A designed three-helix binder on the Mrr domain of a type IV restriction endonuclease

The surface considered here poses a mixed chemical problem. Its middle is greasy, built from phenylalanine, isoleucine, leucine and valine side chains that a partner must cover with nonpolar groups of its own. Around that patch lie lysines, an arginine and acidic residues, which call for matching charge, and loops whose exposed backbone can take part in hydrogen bonds. A small binder has to satisfy all of these at once. The target was the restriction endonuclease type IV Mrr domain-containing protein, and the binder was a minibinder of 77 residues. No laboratory measurements were used: the structures and the effects on binding are all computational predictions.

Target sequence: MQEFKVERIIKEWFKKRGYIVEEEFLGPGGNKIDMRARKNQEQWIVEAKGDYDRNTAQYQVNFDTGIGQLVKSISTVNENISYAICIPFTRTEQHKRLSYRLILPKYSESIVFERLNINLILIRDDRSVEVVESKNVRKFLKNLKKSQKS

Starting binder sequence: MGLSLEEVRRALAEAGHPFLSLPADATEDEFYDALMDAKELAFVREAVRRGESSDEAFRRFAENADRILAELRARSS

The two are predicted to dock like this:
């Protein structure tokens, strides 16, 4: 799933839930900088990343760069701000060498998601959206790691 | 002189990896050092995308680093 489709799906998902979605673009050239979703006092800052069909190393770079971009936006403590990285994440493992499933289990011991309120937003193959809340990311990744050993 | 946009992007991914690998028993200094490295490279990437040299962007980040770190540490209170 290309990144622009991931972005469109998550933007529509937030809008259907009553959020106002704002996108900032870098000046000339129009590259998106940030996606923000606001509802009442609640705010989400979301970095979307697409599939990369060529090798596992580029999935690693894509994910790590995406997290790096999110940390740019983390400037103050605000309990009403949720950060998220949004990725395609199929239910099948037919292509696990060519998906984020192959790189995520290495972070199963990470404290970072919980400490910085960084959530995972998963776009399934049926385009359904699943949120792994920041407090549950470590458990999710540990379970993912265990399922891949069997 | 300085780094190209692609070089900064690669460095940002490399810094993001150690940060994401921080375990629950990482010290506060280890956590914030890794977080600040990632923030620095994200800041420099944005500046280089706008046409600023990486050397100048690193200097500007350094001028604000103590304030940025203090704001981040306030989240834990």

In the starting model, helix 1 of the binder supplied L20, which packed on F63, D64, I67, Y107 and F113 of the target, and F19, which packed on target I67, V71, V112 and L116. H17 hydrogen-bonded to target Y107. The backbone of L20 bonded to target S110, and that of L22, in the following loop, bonded to the backbone of target I111. On helix 2, E28 and E46 formed salt bridges with target R115 and K72, F31 packed on target R115 and L116, and the side chain of K39 hydrogen-bonded to the target backbone at V71, K72 and I74. Helix 3 contributed L72, against target I74, and R75.

Trial 1 combined A38L + R45M + R75S. A38 had barely met target G68 and V71; R45 had packed on and hydrogen-bonded to target Q69; R75 had packed on target I74, T76 and V77 and bonded to the backbone of target L116. Together the mutations were predicted to improve binding by a large margin, and all three were carried into the running best. L38 now packed on target G68 and V71, M45 kept its packing on Q69 without the hydrogen bond, and S75 of the binder bonded to the backbone of target V77. The added nonpolar contact from L38 may have contributed, but the trial did not separate the three.

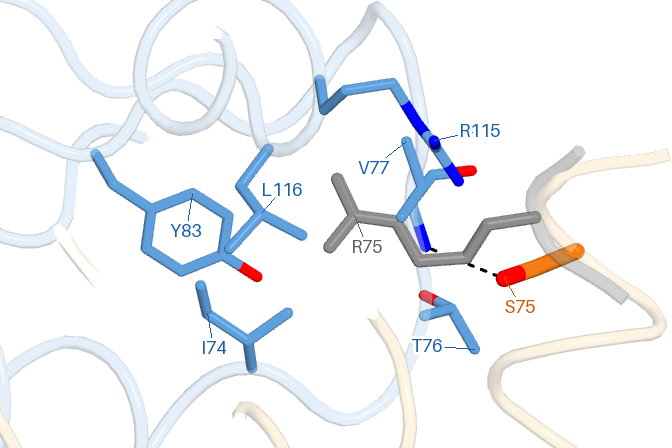
R75S in trial 1, with the old side chain in gray, the new one in orange and target residues I74, T76, V77, Y83, R115 and L116 in blue. The close-ups each come from a single predicted structure, whose polar contacts are dashed; the description keeps to bonds found in a majority of the models.

Trial 2 tested L22W + E46D + E71A. L22 had packed on target V112 and shared a backbone hydrogen bond with I111; E46 had packed on target I33 and K72 with a salt bridge to K72; E71 had only grazed target S75. The combination was predicted to bind far worse, and the running best stood. W22 made only slight contact with I111 and V112 and lost the backbone bond, while D46 kept its salt bridge but no longer reached I33. The bulk of tryptophan may have suited the loop poorly, though the trial cannot assign the loss to one mutation.

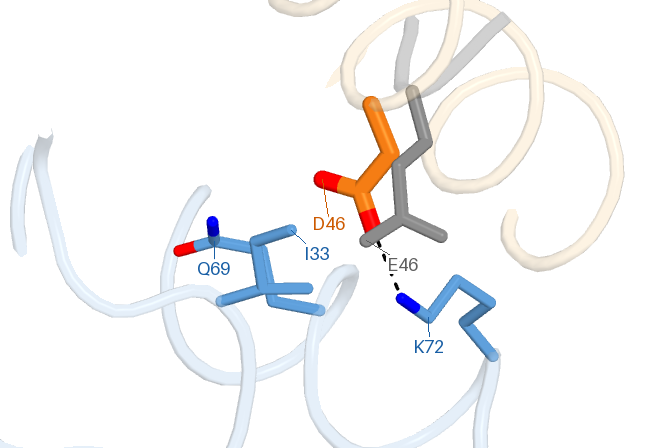
E46D in trial 2, with target residues I33, Q69 and K72.

Trial 3 brought together F19P + E28S + L72V. In the running best, F19 packed on target I67, V71, V112 and L116, E28 held its salt bridge with target R115, and L72 lay against target I74 and S75. The change was expected to hurt binding badly, and it was not kept. The model gave no reliable placement for the variant, so its new contacts cannot be described. Loss of an aromatic side chain and of a charge partner for R115 are both plausible causes, but they were not tested apart.

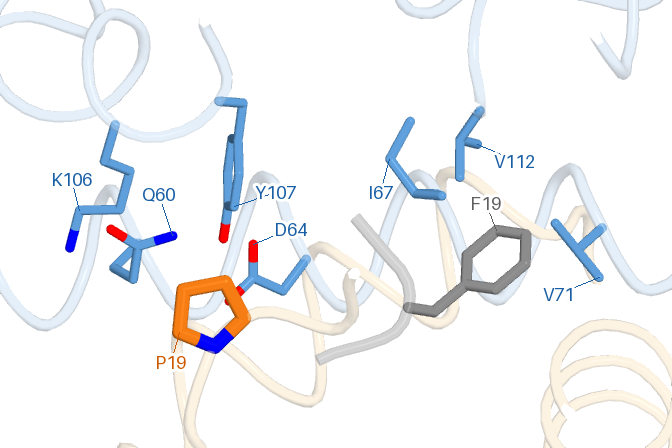
F19P from trial 3 laid onto the earlier design's pose, with target residues Q60, D64, I67, V71, K106, Y107 and V112.

Trial 4 made three conservative mutations, L20I + L35V + R50K. L20 covered target F63, D64, I67, Y107 and F113 and bonded through its backbone to S110; L35 packed on target V71 and L116; R50 packed on target L26. Binding was nevertheless predicted to be far worse, leaving the running best unchanged. I20 and K50 retained the listed contacts of their predecessors, but V35 touched V71 and L116 only lightly, and the unmutated L72 lost its packing on target I74 and S75. The shorter valine may have filled the space less well, although the joint result does not prove it.

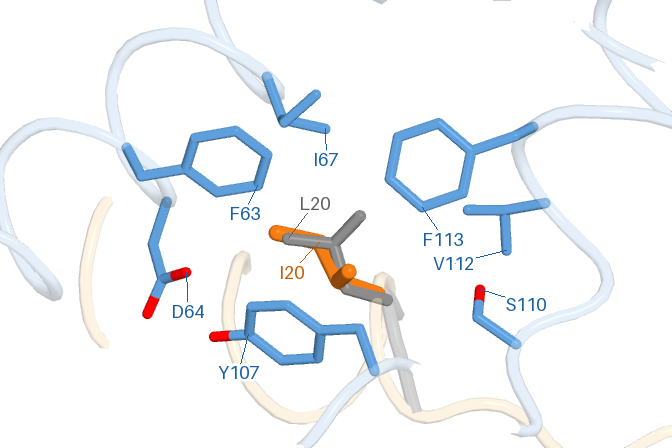
L20I in trial 4, with target residues F63, D64, I67, Y107, S110, V112 and F113.

Trial 5 introduced L35E + K39R + S76D. L35 packed on target V71 and L116, K39 packed on V71 and bonded to the backbone of V71, K72 and I74, and S76 scarcely met target V77. The combination was predicted to impair binding severely and was dropped. No dependable pose emerged from which to read new contacts. An acidic side chain at position 35 would face nonpolar V71 and L116, a likely cost, but the other two mutations may also have mattered.

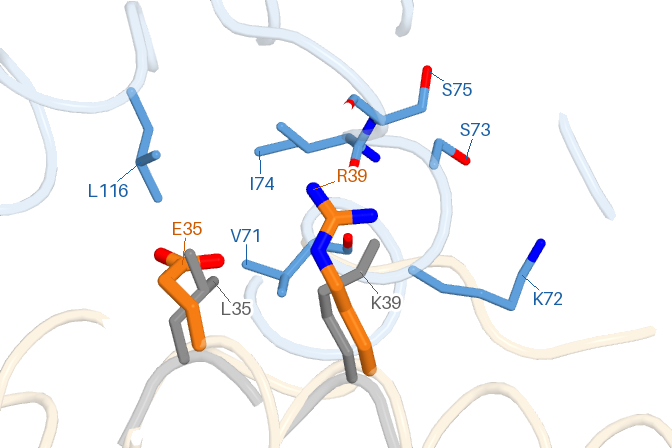
K39R and L35E from trial 5 laid onto the earlier design's pose, with target residues V71, K72, S73, I74, S75 and L116.

Trial 6 changed one residue, E46F. E46 packed on target I33 and K72 and formed a salt bridge with K72. The mutation was predicted to make binding much worse, so E46 remained. F46 packed on Q69 and K72, but the binder shifted on the target, H17 lost its contacts with Y107, and F19 no longer packed on I67. Phenylalanine cannot replace the negative charge opposite K72, which probably contributed to the loss.

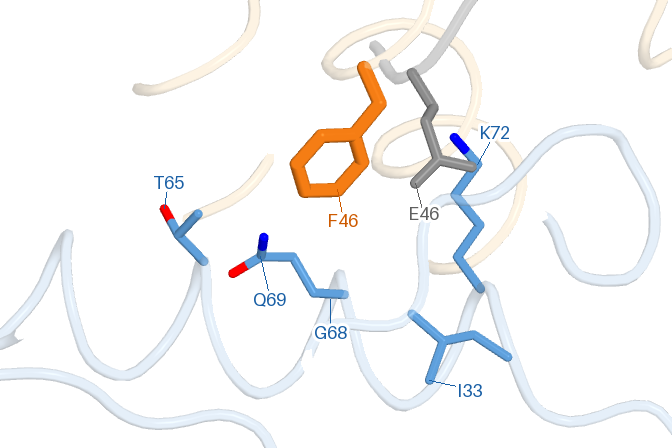
E46F in trial 6, with target residues I33, T65, G68, Q69 and K72.

Trial 7 was P23Y, in the loop after helix 1, where P23 made only faint contact with target E109 and I111. Binding was predicted to be far worse, and the running best was retained. The variant's placement was too uncertain to describe new contacts. Tyrosine's much larger side chain may have been difficult to accommodate, but the slight original contacts do not by themselves explain so large an effect.

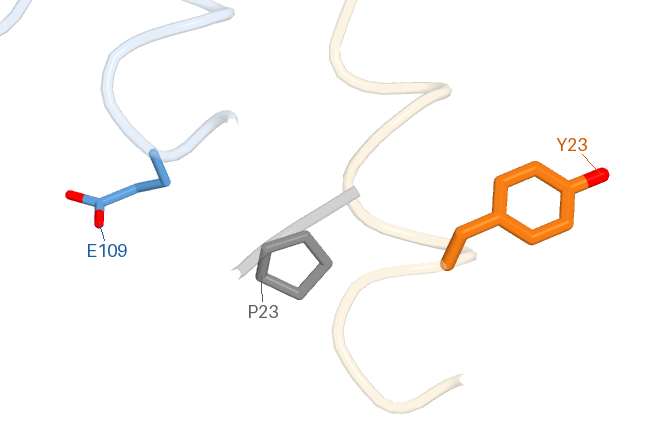
P23Y from trial 7 laid onto the earlier design's pose, with target residue E109.

Trial 8 joined A24N + E28K + L72S. A24 lightly touched target E109, I111 and R138, E28 paired with target R115, and L72 packed on target I74 and S75. The set was expected to hurt binding by a large margin and was not carried forward. Again the model offered no trustworthy arrangement. K28 would place a positive charge where an acid had paired with R115, a probable penalty, but its share cannot be isolated.

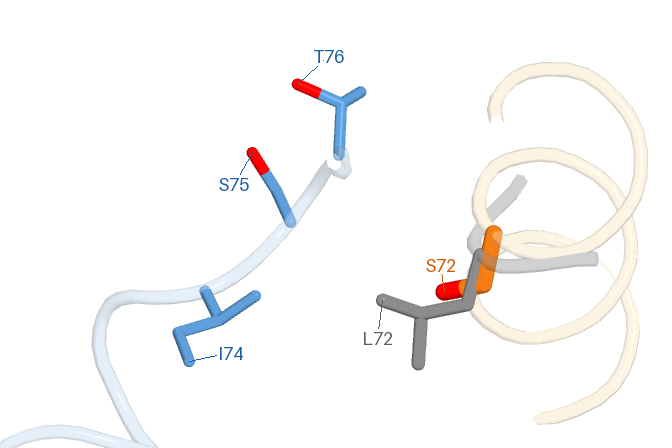
L72S from trial 8 laid onto the earlier design's pose, with target residues I74, S75 and T76.

Trial 9 tested F31H alone. F31, on helix 2, packed on target I111, R115 and L116. The substitution was predicted to bind far worse, and phenylalanine stayed in the running best. The new contacts could not be read with confidence. Histidine is smaller and more polar, so it was probably a poorer match for the nonpolar part of this surface.

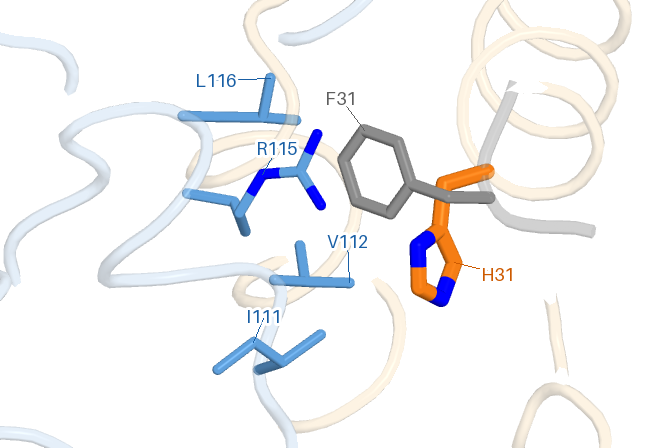
F31H from trial 9 laid onto the earlier design's pose, with target residues I111, V112, R115 and L116.

Trial 10 examined L72T alone, at the helix 3 position packed on target I74 and S75. This mutation was predicted to impair binding, a plain loss, and was rejected. T72 only brushed target I74 and T76, and the neighboring S75 of the binder lost its hydrogen bond to the backbone of target V77. Threonine's smaller, more polar side chain likely gave weaker nonpolar cover.

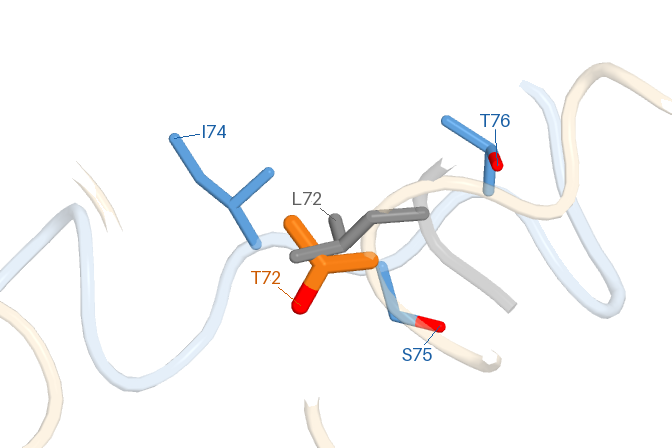
L72T in trial 10, with target residues I74, S75 and T76.

Trial 11 was F43S. F43, on helix 2, had only marginal contact with target K72. Even so, the mutation was expected to hurt binding greatly, and F43 was kept. No firm pose was available for the serine variant. The small contact with K72 does not explain the size of the predicted loss.

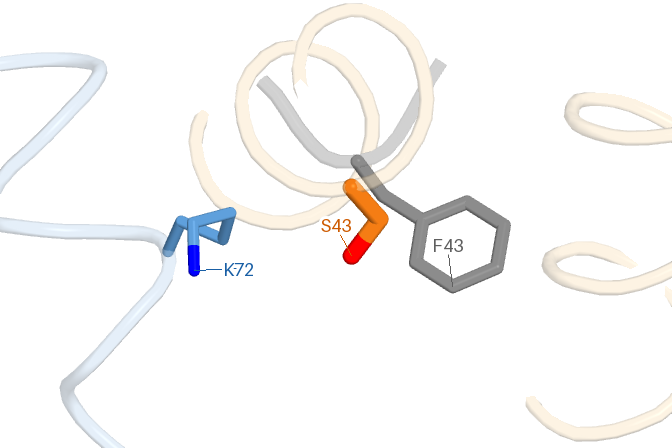
F43S from trial 11 laid onto the earlier design's pose, with target residue K72.

Trial 12 returned to the loop with P23T, replacing the proline that lightly touched target E109 and I111. It was predicted to bind better, and T23 joined the running best. The new side chain packed on E109. Threonine is small and polar, which may suit a position beside this acidic residue.

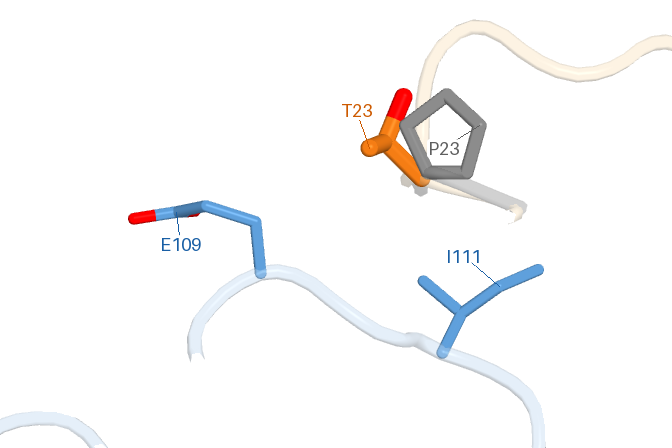
P23T in trial 12, with target residues E109 and I111.

Trial 13 tested A42Q on helix 2, where A42 packed on target K72. The mutation was predicted to bind worse, so alanine remained. Q42 actually gained packing on G68 and Q69 while keeping K72, but M45 lost its contact with Q69. The larger side chain may have crowded its neighbor; the added contacts evidently did not compensate in the prediction.

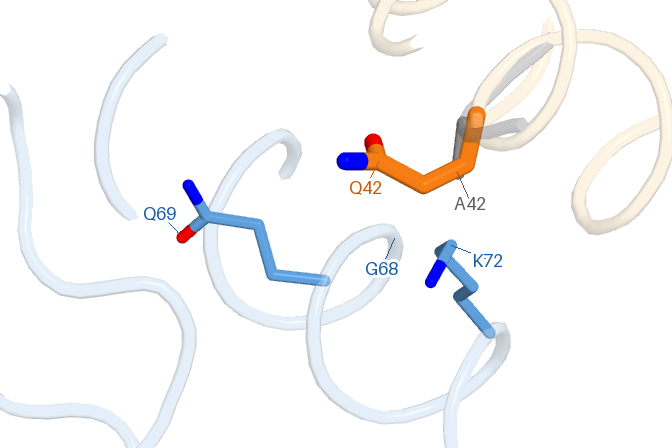
A42Q in trial 13, with target residues G68, Q69 and K72.

Trial 14 combined A13I + H17D + L20R on helix 1. A13 packed on target V61, H17 packed on and hydrogen-bonded to Y107, and L20 covered F63, D64, I67, Y107 and F113 while its backbone bonded to S110. Binding was predicted to fall sharply, and none of the mutations was retained. I13 still packed on V61, but D17 had no lasting target contact. R20 formed a salt bridge with D64, yet kept packing only on Y107 and sat near the like charge of K106. Losing nonpolar cover probably outweighed the new salt bridge, though the three changes remain entangled.

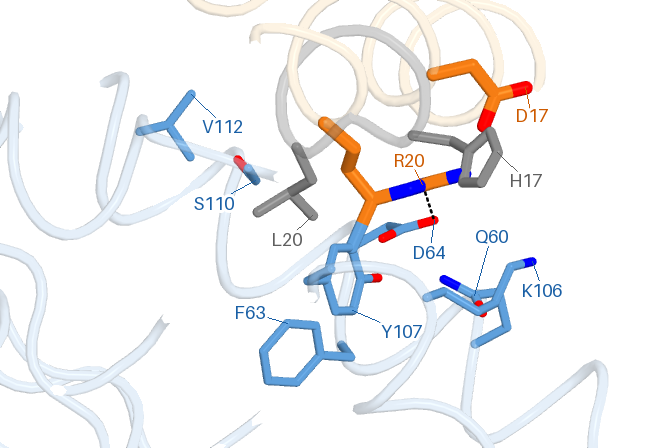
L20R and H17D in trial 14, with target residues Q60, F63, D64, K106, Y107, S110 and V112.

Trial 15 tried L72N alone, with L72 packed on target I74 in the running best. The prediction was for much worse binding, and leucine stayed. N72 held no stable contact with the target, and helix 1 also changed its contacts: L12 lost T65, A13 exchanged V61 for A57, and H17 lost its hydrogen bond to Y107. A polar amide was probably a poor substitute for leucine beside I74.

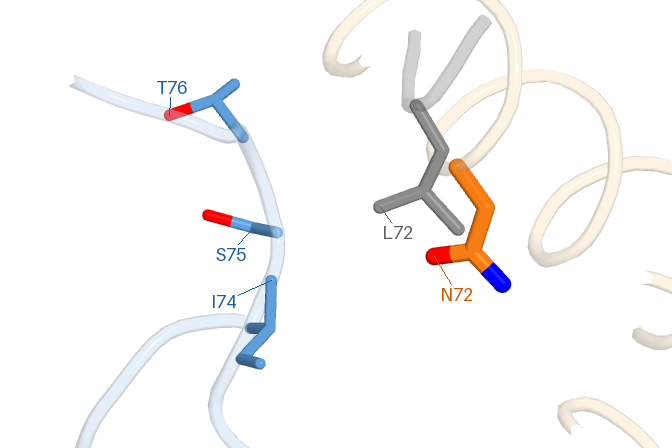
L72N in trial 15, with target residues I74, S75 and T76.

Trial 16 isolated position 19 with F19I. F19 packed on target I67, V71, V112 and L116. The mutation was predicted to impair binding strongly and was set aside. I19 packed only on V112, and K39 lost its bond to the backbone of K72. Isoleucine is nonpolar too, but its smaller, nonaromatic side chain probably covered too little of the patch.

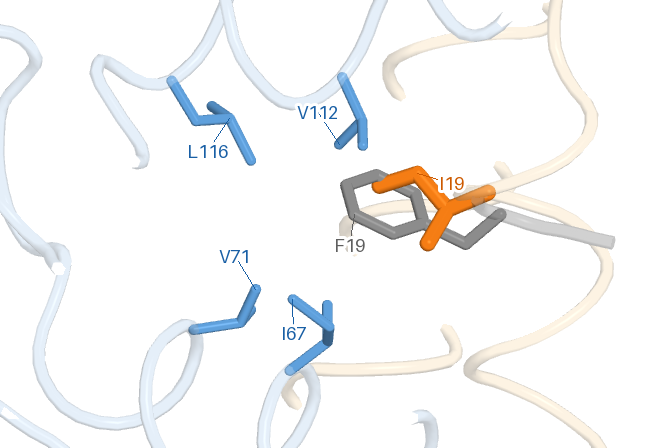
F19I in trial 16, with target residues I67, V71, V112 and L116.

Trial 17 shortened a side chain on helix 1 with L12V. L12 packed on target T65. The mutation was predicted to improve binding, and V12 entered the running best. V12 preserved the T65 contact, while A42 gained packing on G68 and F19 lost its contact with V71. These mixed changes do not clearly explain the gain.

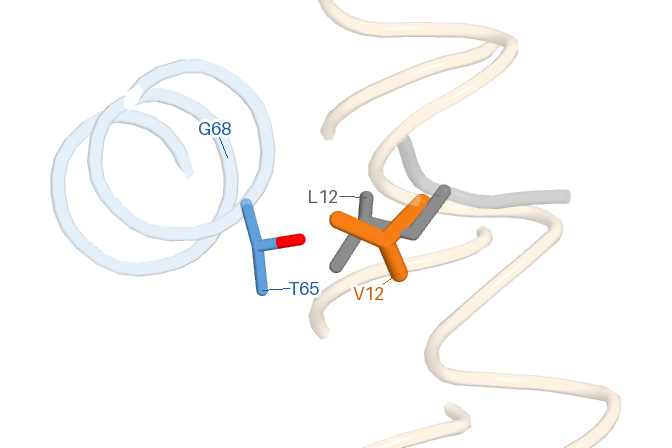
L12V in trial 17, with target residues T65 and G68.

The overall best design was therefore the one reached with L12V. It carried L12V + P23T + A38L + R45M + R75S relative to the start, and was predicted to bind far better than the starting design.

Final binder sequence: MGLSLEEVRRAVAEAGHPFLSLTADATEDEFYDALMDLKELAFVMEAVRRGESSDEAFRRFAENADRILAELRASSS

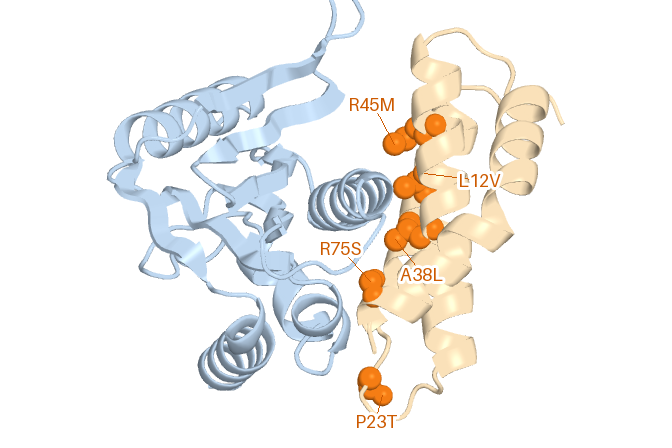
The whole final complex, with the target in pale blue, the binder in pale orange and the side chains that differ from the start as orange spheres.

For this target, the predictions favored a broad nonpolar face on the binder, with charge and hydrogen bonding at its edges. Positions 19 and 31 favored phenylalanine over the smaller isoleucine and histidine tried there singly. Position 72 favored leucine: threonine and asparagine both lost ground alone, while valine and serine appeared only in losing combinations. Leucines at 20 and 35 also covered the greasy patch, but their replacements were never tested alone, so their individual importance is less certain. L38 added nonpolar contact in a favorable combination whose parts were not separated.

At the edges, an acid at 46 suited target K72 better than phenylalanine did. E28 opposite target R115, H17 beside Y107 and K39 at the exposed backbone are sensible features to keep, though the evidence for each came from mixed trials. Small residues were favored at three places: threonine over proline or tyrosine at 23, alanine over glutamine at 42, and valine over leucine at 12. F43 also merited keeping, despite its slight target contact. The predictions advise against polar replacements within the nonpolar face, against bulk in the loop at 23, and against assuming that more contacts, or one new salt bridge, will repay the loss of a well-packed side chain.